The target is a Halobacterial output domain-containing protein from Natrialbaceae, possibly a single domain of it.

Target sequence: MARDNELVLEITEAVAEREGVDIIELESSLHEAIDTEALESLLATPGVEASVTFTYCGYTVEVDGDGEIRVSEPTPDATPTKAKA

Starting nanobody, numbered sequentially along the chain: QVQLQESGGGLVQPGGSLRLSCAASGDISSLHSGGWYRQSPGKQRELVATITGGGGIIHVYSVKGRFTISRENAKNAWYLQMNSLKPEDTGVYYCHARDYGGEYSWGQGTQVTVSS

In silico complex, binder last:
Amino acid sequence: MARDNELVLEITEAVAEREGVDIIELESSLHEAIDTEALESLLATPGVEASVTFTYCGYTVEVDGDGEIRVSEPTPDATPTKAKA
Amino acid sequence: QVQLQESGGGLVQPGGSLRLSCAASGDISSLHSGGWYRQSPGKQRELVATITGGGGIIHVYSVKGRFTISRENAKNAWYLQMNSLKPEDTGVYYCHARDYGGEYSWGQGTQVTVSS
């Protein structure tokens, strides 16, 4: 059913909470960050093996086939200028 | 109207790698996202990965950690690096683009076969 963008709103709210701002204060819309129509179509398809991962506002966002959203900060595995590893 | 030219498919052994390329031409200033769908034998066309001009990426779970999508904005091209290929990755891979107006463009498809 494509009558609203509940998933888009849920993702945006989760990221805004991590940023400590209201959703209207986010500098980029989710639609600009990812192909929201493709995401919604994917998750609306029964029997699809869906665990979707994307980057939004610098966070890693994971969406399960059940629509569960996890927002995590980027893993610091880059090579720093003074590497400890 | 956007036109897509894709390449890079072929036959590879399990565990091997392939790199698909897609180049967009025509009215490219309106591009929002590009990506790949695939159609395995007997199945519907399914999303593999998309990337926006800003670098936002979607991967379906079955390719997570094995496929990497990237985009070269200066060339209006995007790439799918496919590592650790499995026989279930066999299918026709279609390059795909969507513009800001919501219009879709598709390539003709390139065959990927993972077999001994």
């Amino acid at each position: 059913m494509a009558r609203d963008n509940e998933l888009v709103l849920e993702i945006t709210e989760a990221v805004a909470e991590r940023e400590g701002v209201d959703i209207i204060e986010l500098e980029s819309s989710l639609h600009e960050a990812i192909d929201t129509e493709a995401l919604e179509s994917l998750l609306a398809t029964p029997g699809v093996e869906a665990s979707v991962t994307f980057t939004y506002c610098g966070y890693t966002v994971e969406v399960d086939g059940d629509g569960e959203i996890r927002v995590s900060e980027p893993t610091p595995d880059a090579t720093p200028t003074k590497a400890k590893a | 109207q956007v036109q897509l030219q894709e390449s890079g498919g072929g036959l590879v052994q399990p565990g091997g790698s392939l790199r698909l390329s897609c180049a967009a031409s025509g009215d490219i200033s309106s591009l929002h996202s590009g990506g790949w769908y695939r159609q395995s034998p007997g199945k519907q066309r399914e999303l593999v990965a998309t990337i926006t001009g800003g670098g936002g990426i979607i991967h379906v779970y079955s390719v997570k950690g094995r496929f990497t999508i990237s985009r070269e904005n200066a060339k209006n091209a995007w790439y799918l690096q496919m590592n650790s290929l499995k026989p279930e990755d066999t299918g026709v891979y279609y390059c795909h683009a969507r513009d800001y107006g919501g219009e879709y463009s598709w390539g003709q498809g390139t065959q990927v076969t993972v077999s001994s």

All structures and outcomes here are computed rather than measured, with each effect resting on a prediction of the interface.

## Step 1: CDR1 and CDR2

Q: What does H32R/T52V/I58M do to the starting binder?

A: It gives a large predicted gain and becomes the baseline. In CDR1, H32 hydrogen-bonded to the backbone of target H31 and rested on target D35. The longer, positive R32 keeps that bond, adds bonds to target T36 and the I34 backbone, and forms a salt bridge with target E37.

In CDR2, binder V52 gives up threonine's bond to the target A33 backbone and lies against target I34 and D35. Flexible M58 spreads over a hydrophobic patch made of target I34, A38, L39, V52 and F54. The pose shifts, bringing binder T50 onto target D35 and binder H59 and Y61 onto target T53. No single edit can be given the credit.

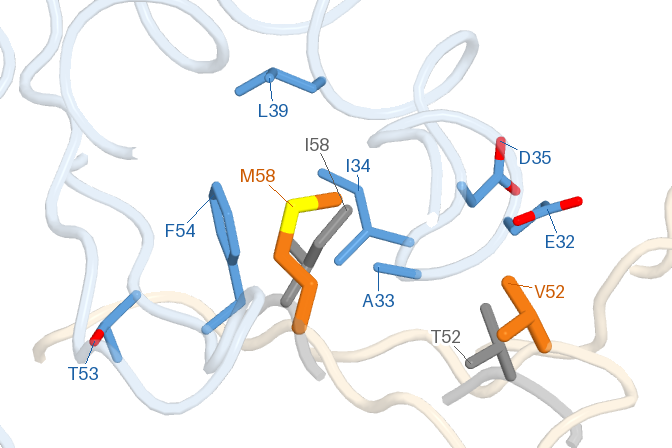
I58M and T52V near target I34, D35, L39 and F54, with old side chains gray, new ones orange and target residues blue. These views use one predicted model apiece and draw its polar contacts as dashes; the description keeps to bonds found in a majority of the models.

## Step 2: Position 50

Q: How does T50G, in CDR2, compare with the baseline?

A: The calculation strongly disfavors it, so T50 stays. Threonine sat against target D35, and with glycine the binder has no reliable placement. Removing the side chain probably takes away that support and may also loosen the binder's backbone.

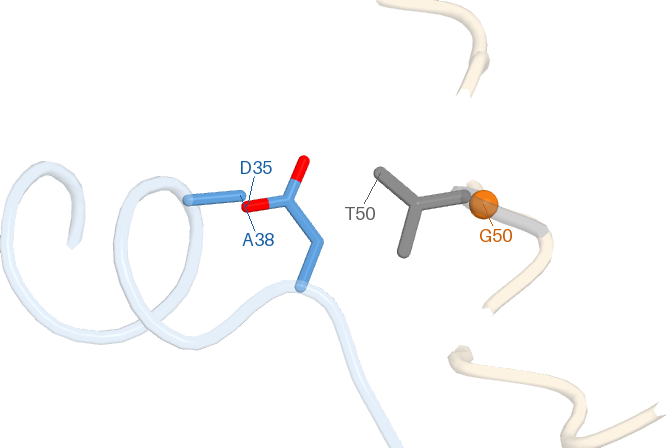
T50G, laid onto the earlier pose, near target D35 and A38.

## Step 3: Position 59

Q: What follows from H59Y, also in CDR2?

A: The binder is predicted to bind better, and Y59 joins the baseline. Both residues make a backbone-to-backbone hydrogen bond with T53, on a target strand. That bond needs no particular side chain, so the contacts do not explain the gain.

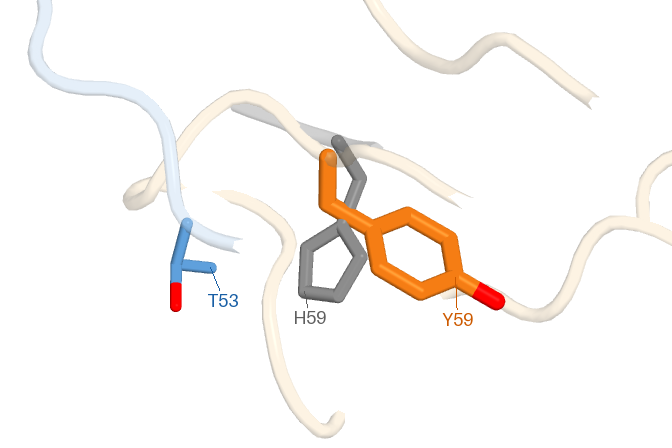
H59Y beside target T53.

## Step 4: Positions 33 and 98

Q: What happens with S33A/R98M, in CDR1 and CDR3?

A: The predicted loss is large, and neither edit is kept. Binder S33 hydrogen-bonded to target D35, while binder R98 formed a salt bridge with it and lay against target E37. Now the binder sits differently, with A33 making no lasting contact and M98 on target L42. Leaving the D35 carboxylate without these polar partners is a likely cause.

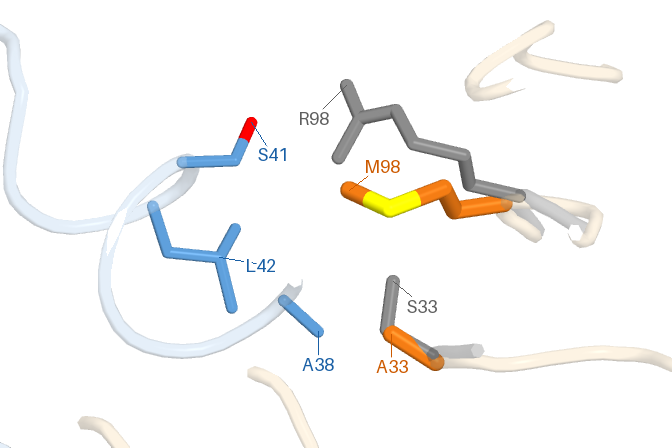
R98M and S33A near target A38, S41 and L42, with the old binder laid onto the new pose.

## Step 5: Position 32

Q: How does the binder fare with R32Q, in CDR1?

A: It is predicted to bind far worse, so arginine remains. R32 bonded to target H31, I34 and T36 and paired with target E37, whereas Q32 holds no persistent contact. Glutamine can donate hydrogen bonds, but it is shorter and neutral, which suggests that reach and charge matter here.

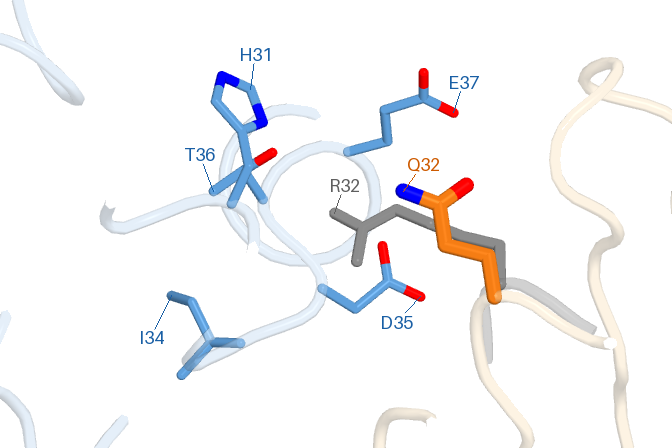
R32Q with target H31, I34, T36 and E37.

## Step 6: Positions 58 and 59

Q: What does M58I/Y59H, restoring the starting residues at these CDR2 positions, do?

A: It is heavily disfavored by the calculation and is dropped. M58 covered the target's hydrophobic patch and Y59 bonded to target T53, but this variant finds no dependable pose. It differs from the step 1 design only at position 58, which points to methionine's importance. An unbranched chain may fit the patch better than isoleucine in this pose.

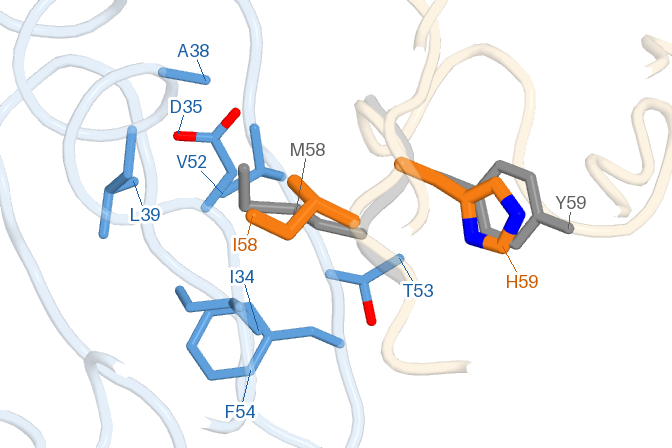
M58I and Y59H, laid onto the earlier pose, near target L39, V52, T53 and F54.

## Step 7: Positions 34 and 103

Q: What is the effect of G34T/E103R, in CDR1 and CDR3?

A: The calculation favors the pair, and both enter the baseline. Neither position holds a lasting contact with the target before or after, so the contacts offer no explanation. Threonine might steady CDR1, or the added positive charge might suit this acidic target, but the edits are not tested separately.

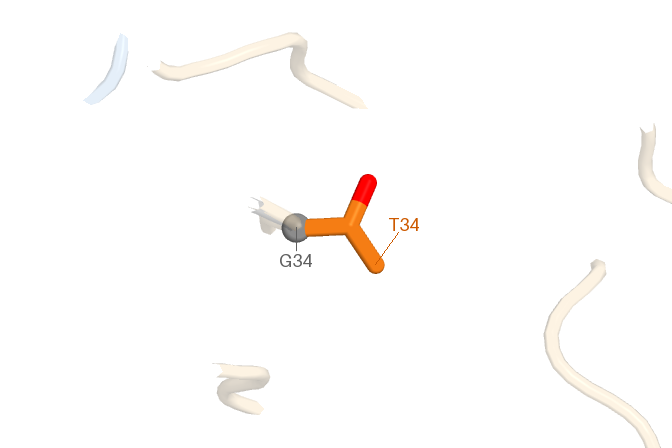
G34T, with no target residue close enough to be drawn.

## Step 8: Positions 33, 50 and 58

Q: Where does S33T/T50N/M58P, across CDR1 and CDR2, leave the binder?

A: It brings a large predicted loss, and the baseline stands. All three original residues touched target D35, and M58 also covered the hydrophobic patch. The variant cannot be placed with confidence. Proline lacks methionine's reach and constrains the backbone, though either other edit could also contribute.

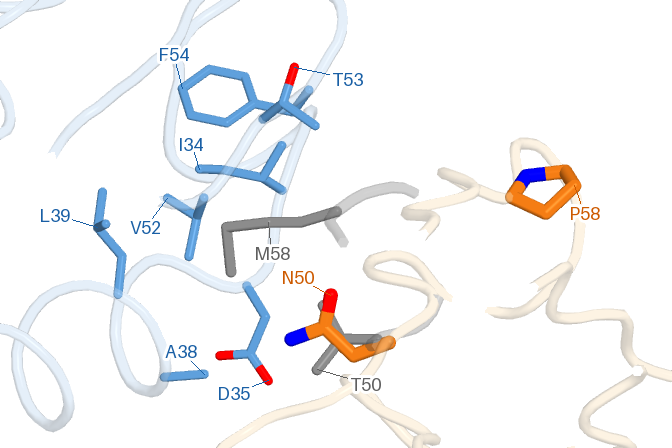
M58P and T50N, laid onto the earlier pose, near target D35, A38, L39 and F54.

## Step 9: Position 33

Q: What does S33H, in CDR1, do?

A: Predicted binding is much worse, so serine is retained. Its small hydroxyl bonded to target D35, whereas binder H33 lies against target A38 and L42 in a different pose. The ring is probably too bulky for serine's place beside the carboxylate.

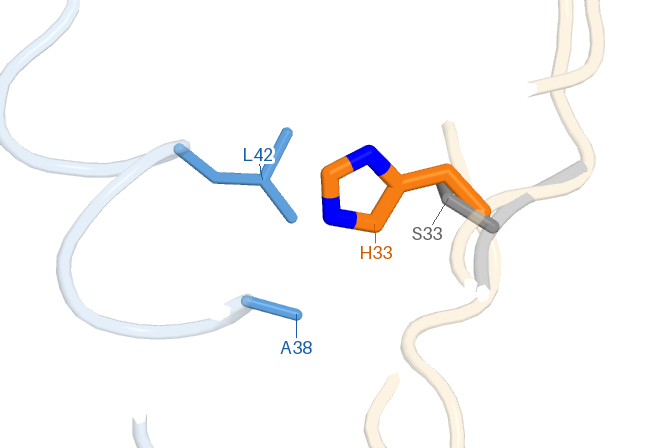
S33H near target A38 and L42, with the old binder laid onto the new pose.

## Step 10: Position 57

Q: How does I57F, in CDR2, turn out?

A: The calculation disfavors it by a wide margin, and I57 stays. Isoleucine only grazed target A33, I34, T53, F54 and T55. Phenylalanine still brushes the target but loses touch with T53 and T55. Such faint contacts do not readily explain so large an effect.

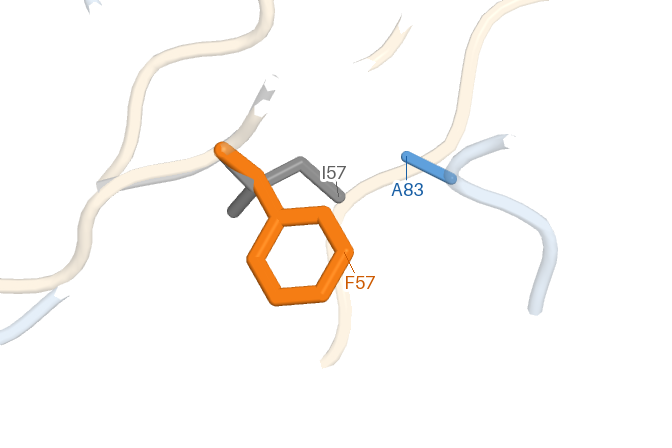
I57F with target A83.

## Step 11: Position 52

Q: What comes of V52F, in the binder's CDR2?

A: A large predicted loss follows, and valine is kept. It fitted against target I34 and D35, while F52 meets target A38 with the binder in another pose. Both side chains are hydrophobic, so the ring's size is the likelier problem.

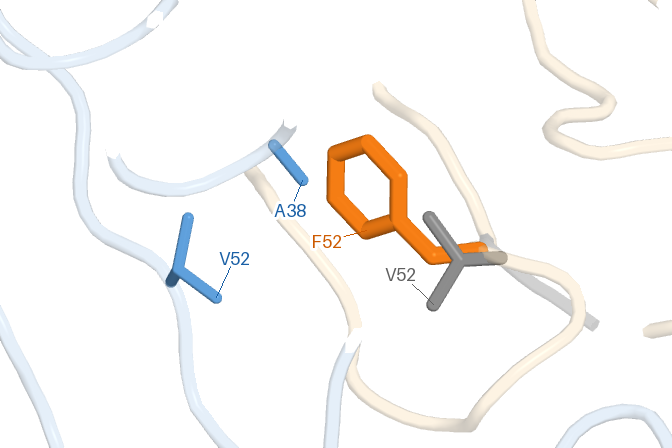
V52F near target A38 and V52, with the old binder laid onto the new pose.

## Step 12: Positions 32, 58 and 59

Q: How does R32S/M58V/Y59Q, in CDR1 and CDR2, compare?

A: It is predicted to bind far worse and is set aside. No trustworthy pose remains to replace the contacts of R32 with target E37, M58 with the hydrophobic patch and Y59 with target T53. Shortening positions 32 and 58 plausibly hurts, as in steps 5 and 6, but the blame cannot be divided.

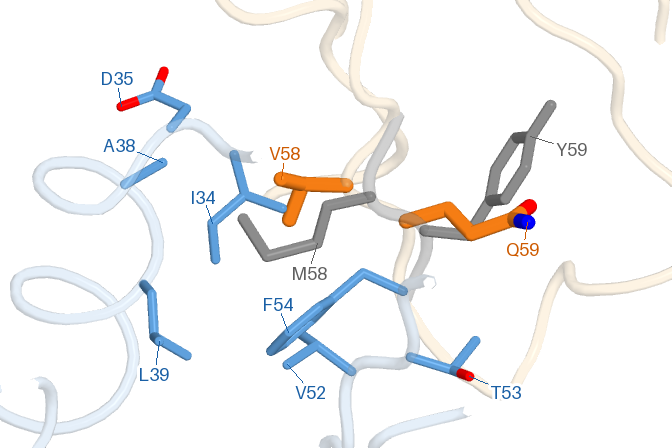
M58V and Y59Q, laid onto the earlier pose, near target L39, V52, T53 and F54.

## Step 13: Positions 33, 56 and 59

Q: What results from S33T/G56S/Y59H, in the same loops?

A: The combination is strongly disfavored by the calculation, and none of it is kept. Binder T33 preserves the bond to target D35. Binder S56 rests on target A33, which glycine only skimmed, and H59 keeps the backbone bond to target T53 while also leaning on it.

Elsewhere, however, binder R98 loses its salt bridge with target D35. That may account for part of the loss, along with undoing step 3.

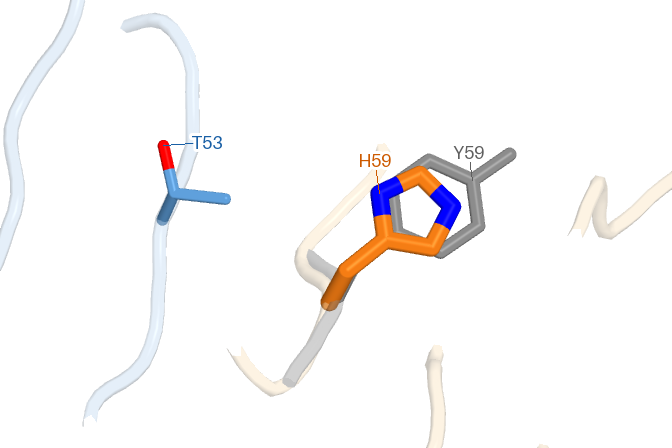
Y59H beside target T53.

## Step 14: Position 56

Q: What does G56R, in CDR2, do by itself?

A: It causes a large predicted loss, so glycine stays. G56 made only glancing contact with target A33, and with arginine no convincing pose emerges. There may be little room for a side chain here, or the loop may need a backbone shape that glycine adopts most easily.

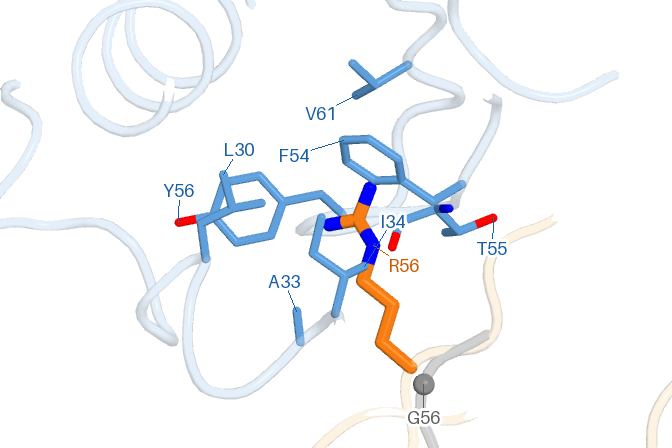
G56R, laid onto the earlier pose, near target L30, A33, I34, F54 and Y56.

## Step 15: Positions 52, 57 and 58

Q: How does the binder respond to V52Y/I57M/M58Y, all in CDR2?

A: Predicted binding is far worse, leaving the baseline unchanged. Binder V52 lay on target I34 and D35, I57 at the fringe and M58 on the hydrophobic patch, but the variant's placement is uncertain. Crowding by the tyrosines would agree with step 11, although no edit is isolated.

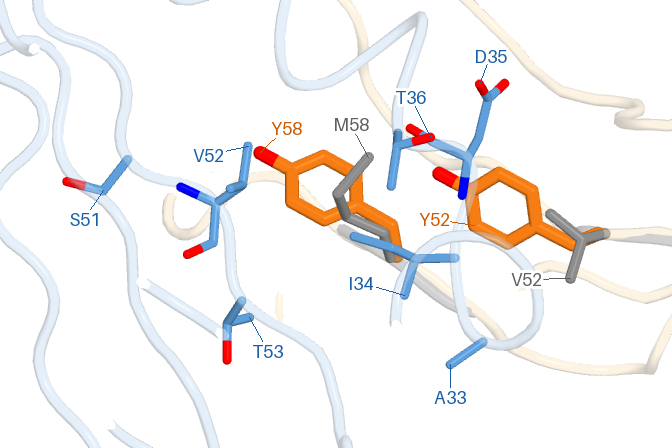
M58Y and V52Y, laid onto the earlier pose, near target I34, D35, V52 and T53.

## Step 16: Positions 32 and 59

Q: What happens when R32H/Y59H returns these positions to histidine?

A: The binder is predicted to bind worse, and the edits are discarded. H32 still bonds to the backbone of target H31 but loses arginine's links to target I34, T36 and E37. H59 keeps the backbone bond to target T53. Both edits may contribute, since step 3 favored tyrosine at 59.

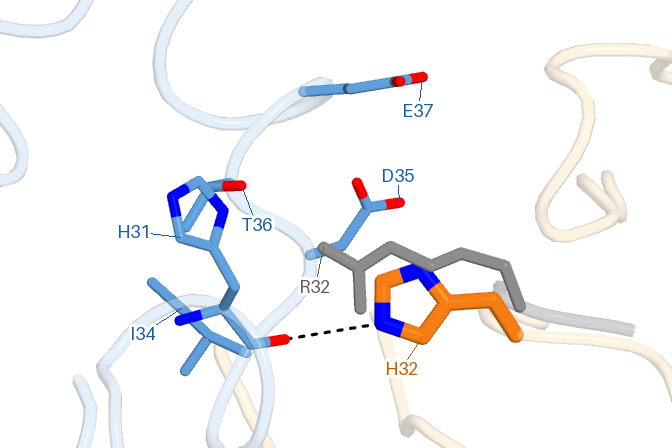
R32H with target H31, I34, T36 and E37.

## Step 17: Positions 32 and 56

Q: What is the outcome of R32N/G56A, in CDR1 and CDR2?

A: The calculation strongly disfavors it, so the baseline holds. The binder has no well-defined pose. Short, neutral asparagine cannot reproduce the salt bridge to target E37, and alanine adds a methyl where glycine passed close to target A33. Either could be responsible.

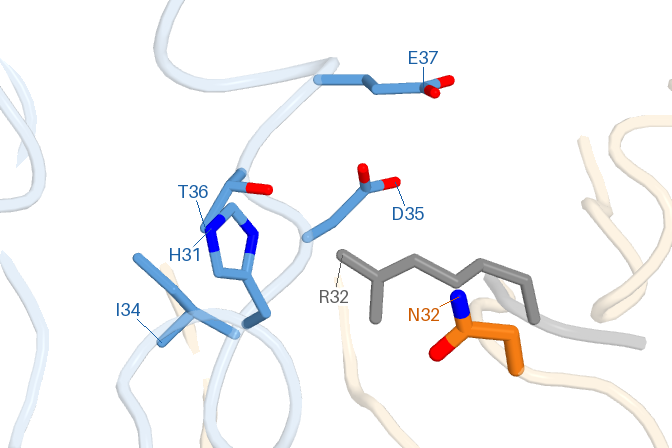
R32N with target H31, I34, T36 and E37.

## Step 18: Positions 32 and 56

Q: And what of R32D/G56S, at the same positions?

A: This is a large predicted loss, and it is not carried forward. Again the binder cannot be placed reliably. Aspartate would put a negative charge near target D35 and E37, so repulsion is plausible, but the loss of glycine beside target A33 may also matter.

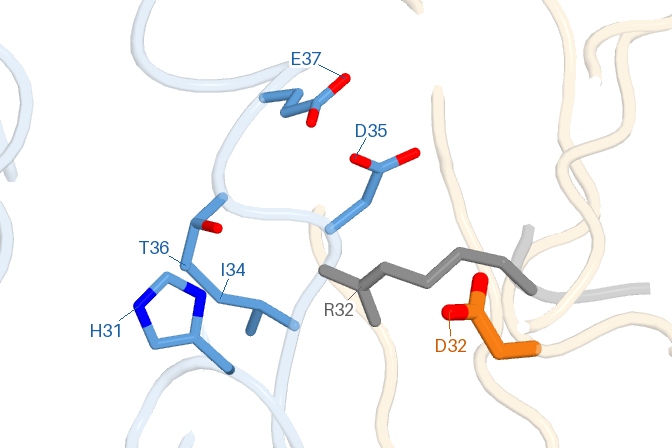
R32D with target H31, D35, T36 and E37.

## What the predictions favor

The best design overall carries H32R/G34T/T52V/I58M/H59Y/E103R, from steps 1, 3 and 7. It is predicted to bind far better than the start, with a confidently modelled interface.

Final sequence: QVQLQESGGGLVQPGGSLRLSCAASGDISSLRSTGWYRQSPGKQRELVATIVGGGGIMYVYSVKGRFTISRENAKNAWYLQMNSLKPEDTGVYYCHARDYGGRYSWGQGTQVTVSS

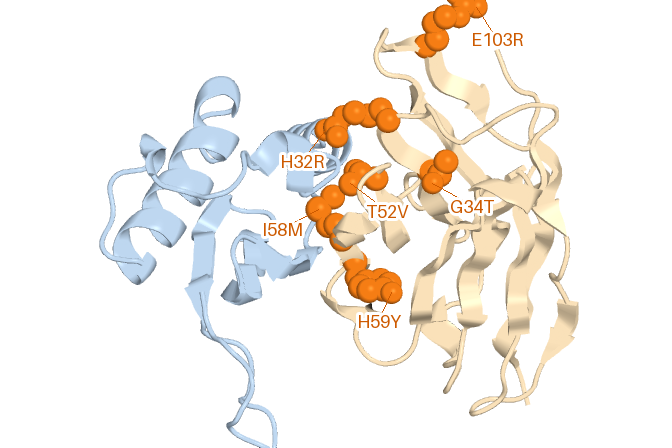
The final complex, with the target pale blue, the binder pale orange and side chains that differ from the start as orange spheres.

Around target H31 to E37, the predictions favor positive charge and hydrogen-bond donors. Binder position 32 wants arginine, long enough to bond to the target backbone and pair with E37. Target D35 is best served by a small hydroxyl at binder position 33 and a salt bridge from R98, with compact T50 and V52 alongside.

On the target patch of A38, L39, V52 and F54, they favor a flexible hydrophobic side chain, methionine, at binder position 58. Binder Y59 and Y61 make backbone bonds to target T53 and S51 respectively, and binder K64 also rests on T53. Tyrosine is preferred to histidine at 59, and the T34 and R103 pair is favored without direct contact.

The predictions argue against shorter, neutral or acidic residues at binder position 32, rings at 33, 52 and 57, replacing glycine at 56 or methionine at 58, cutting T50 back to glycine, and depriving target D35 of its polar partners.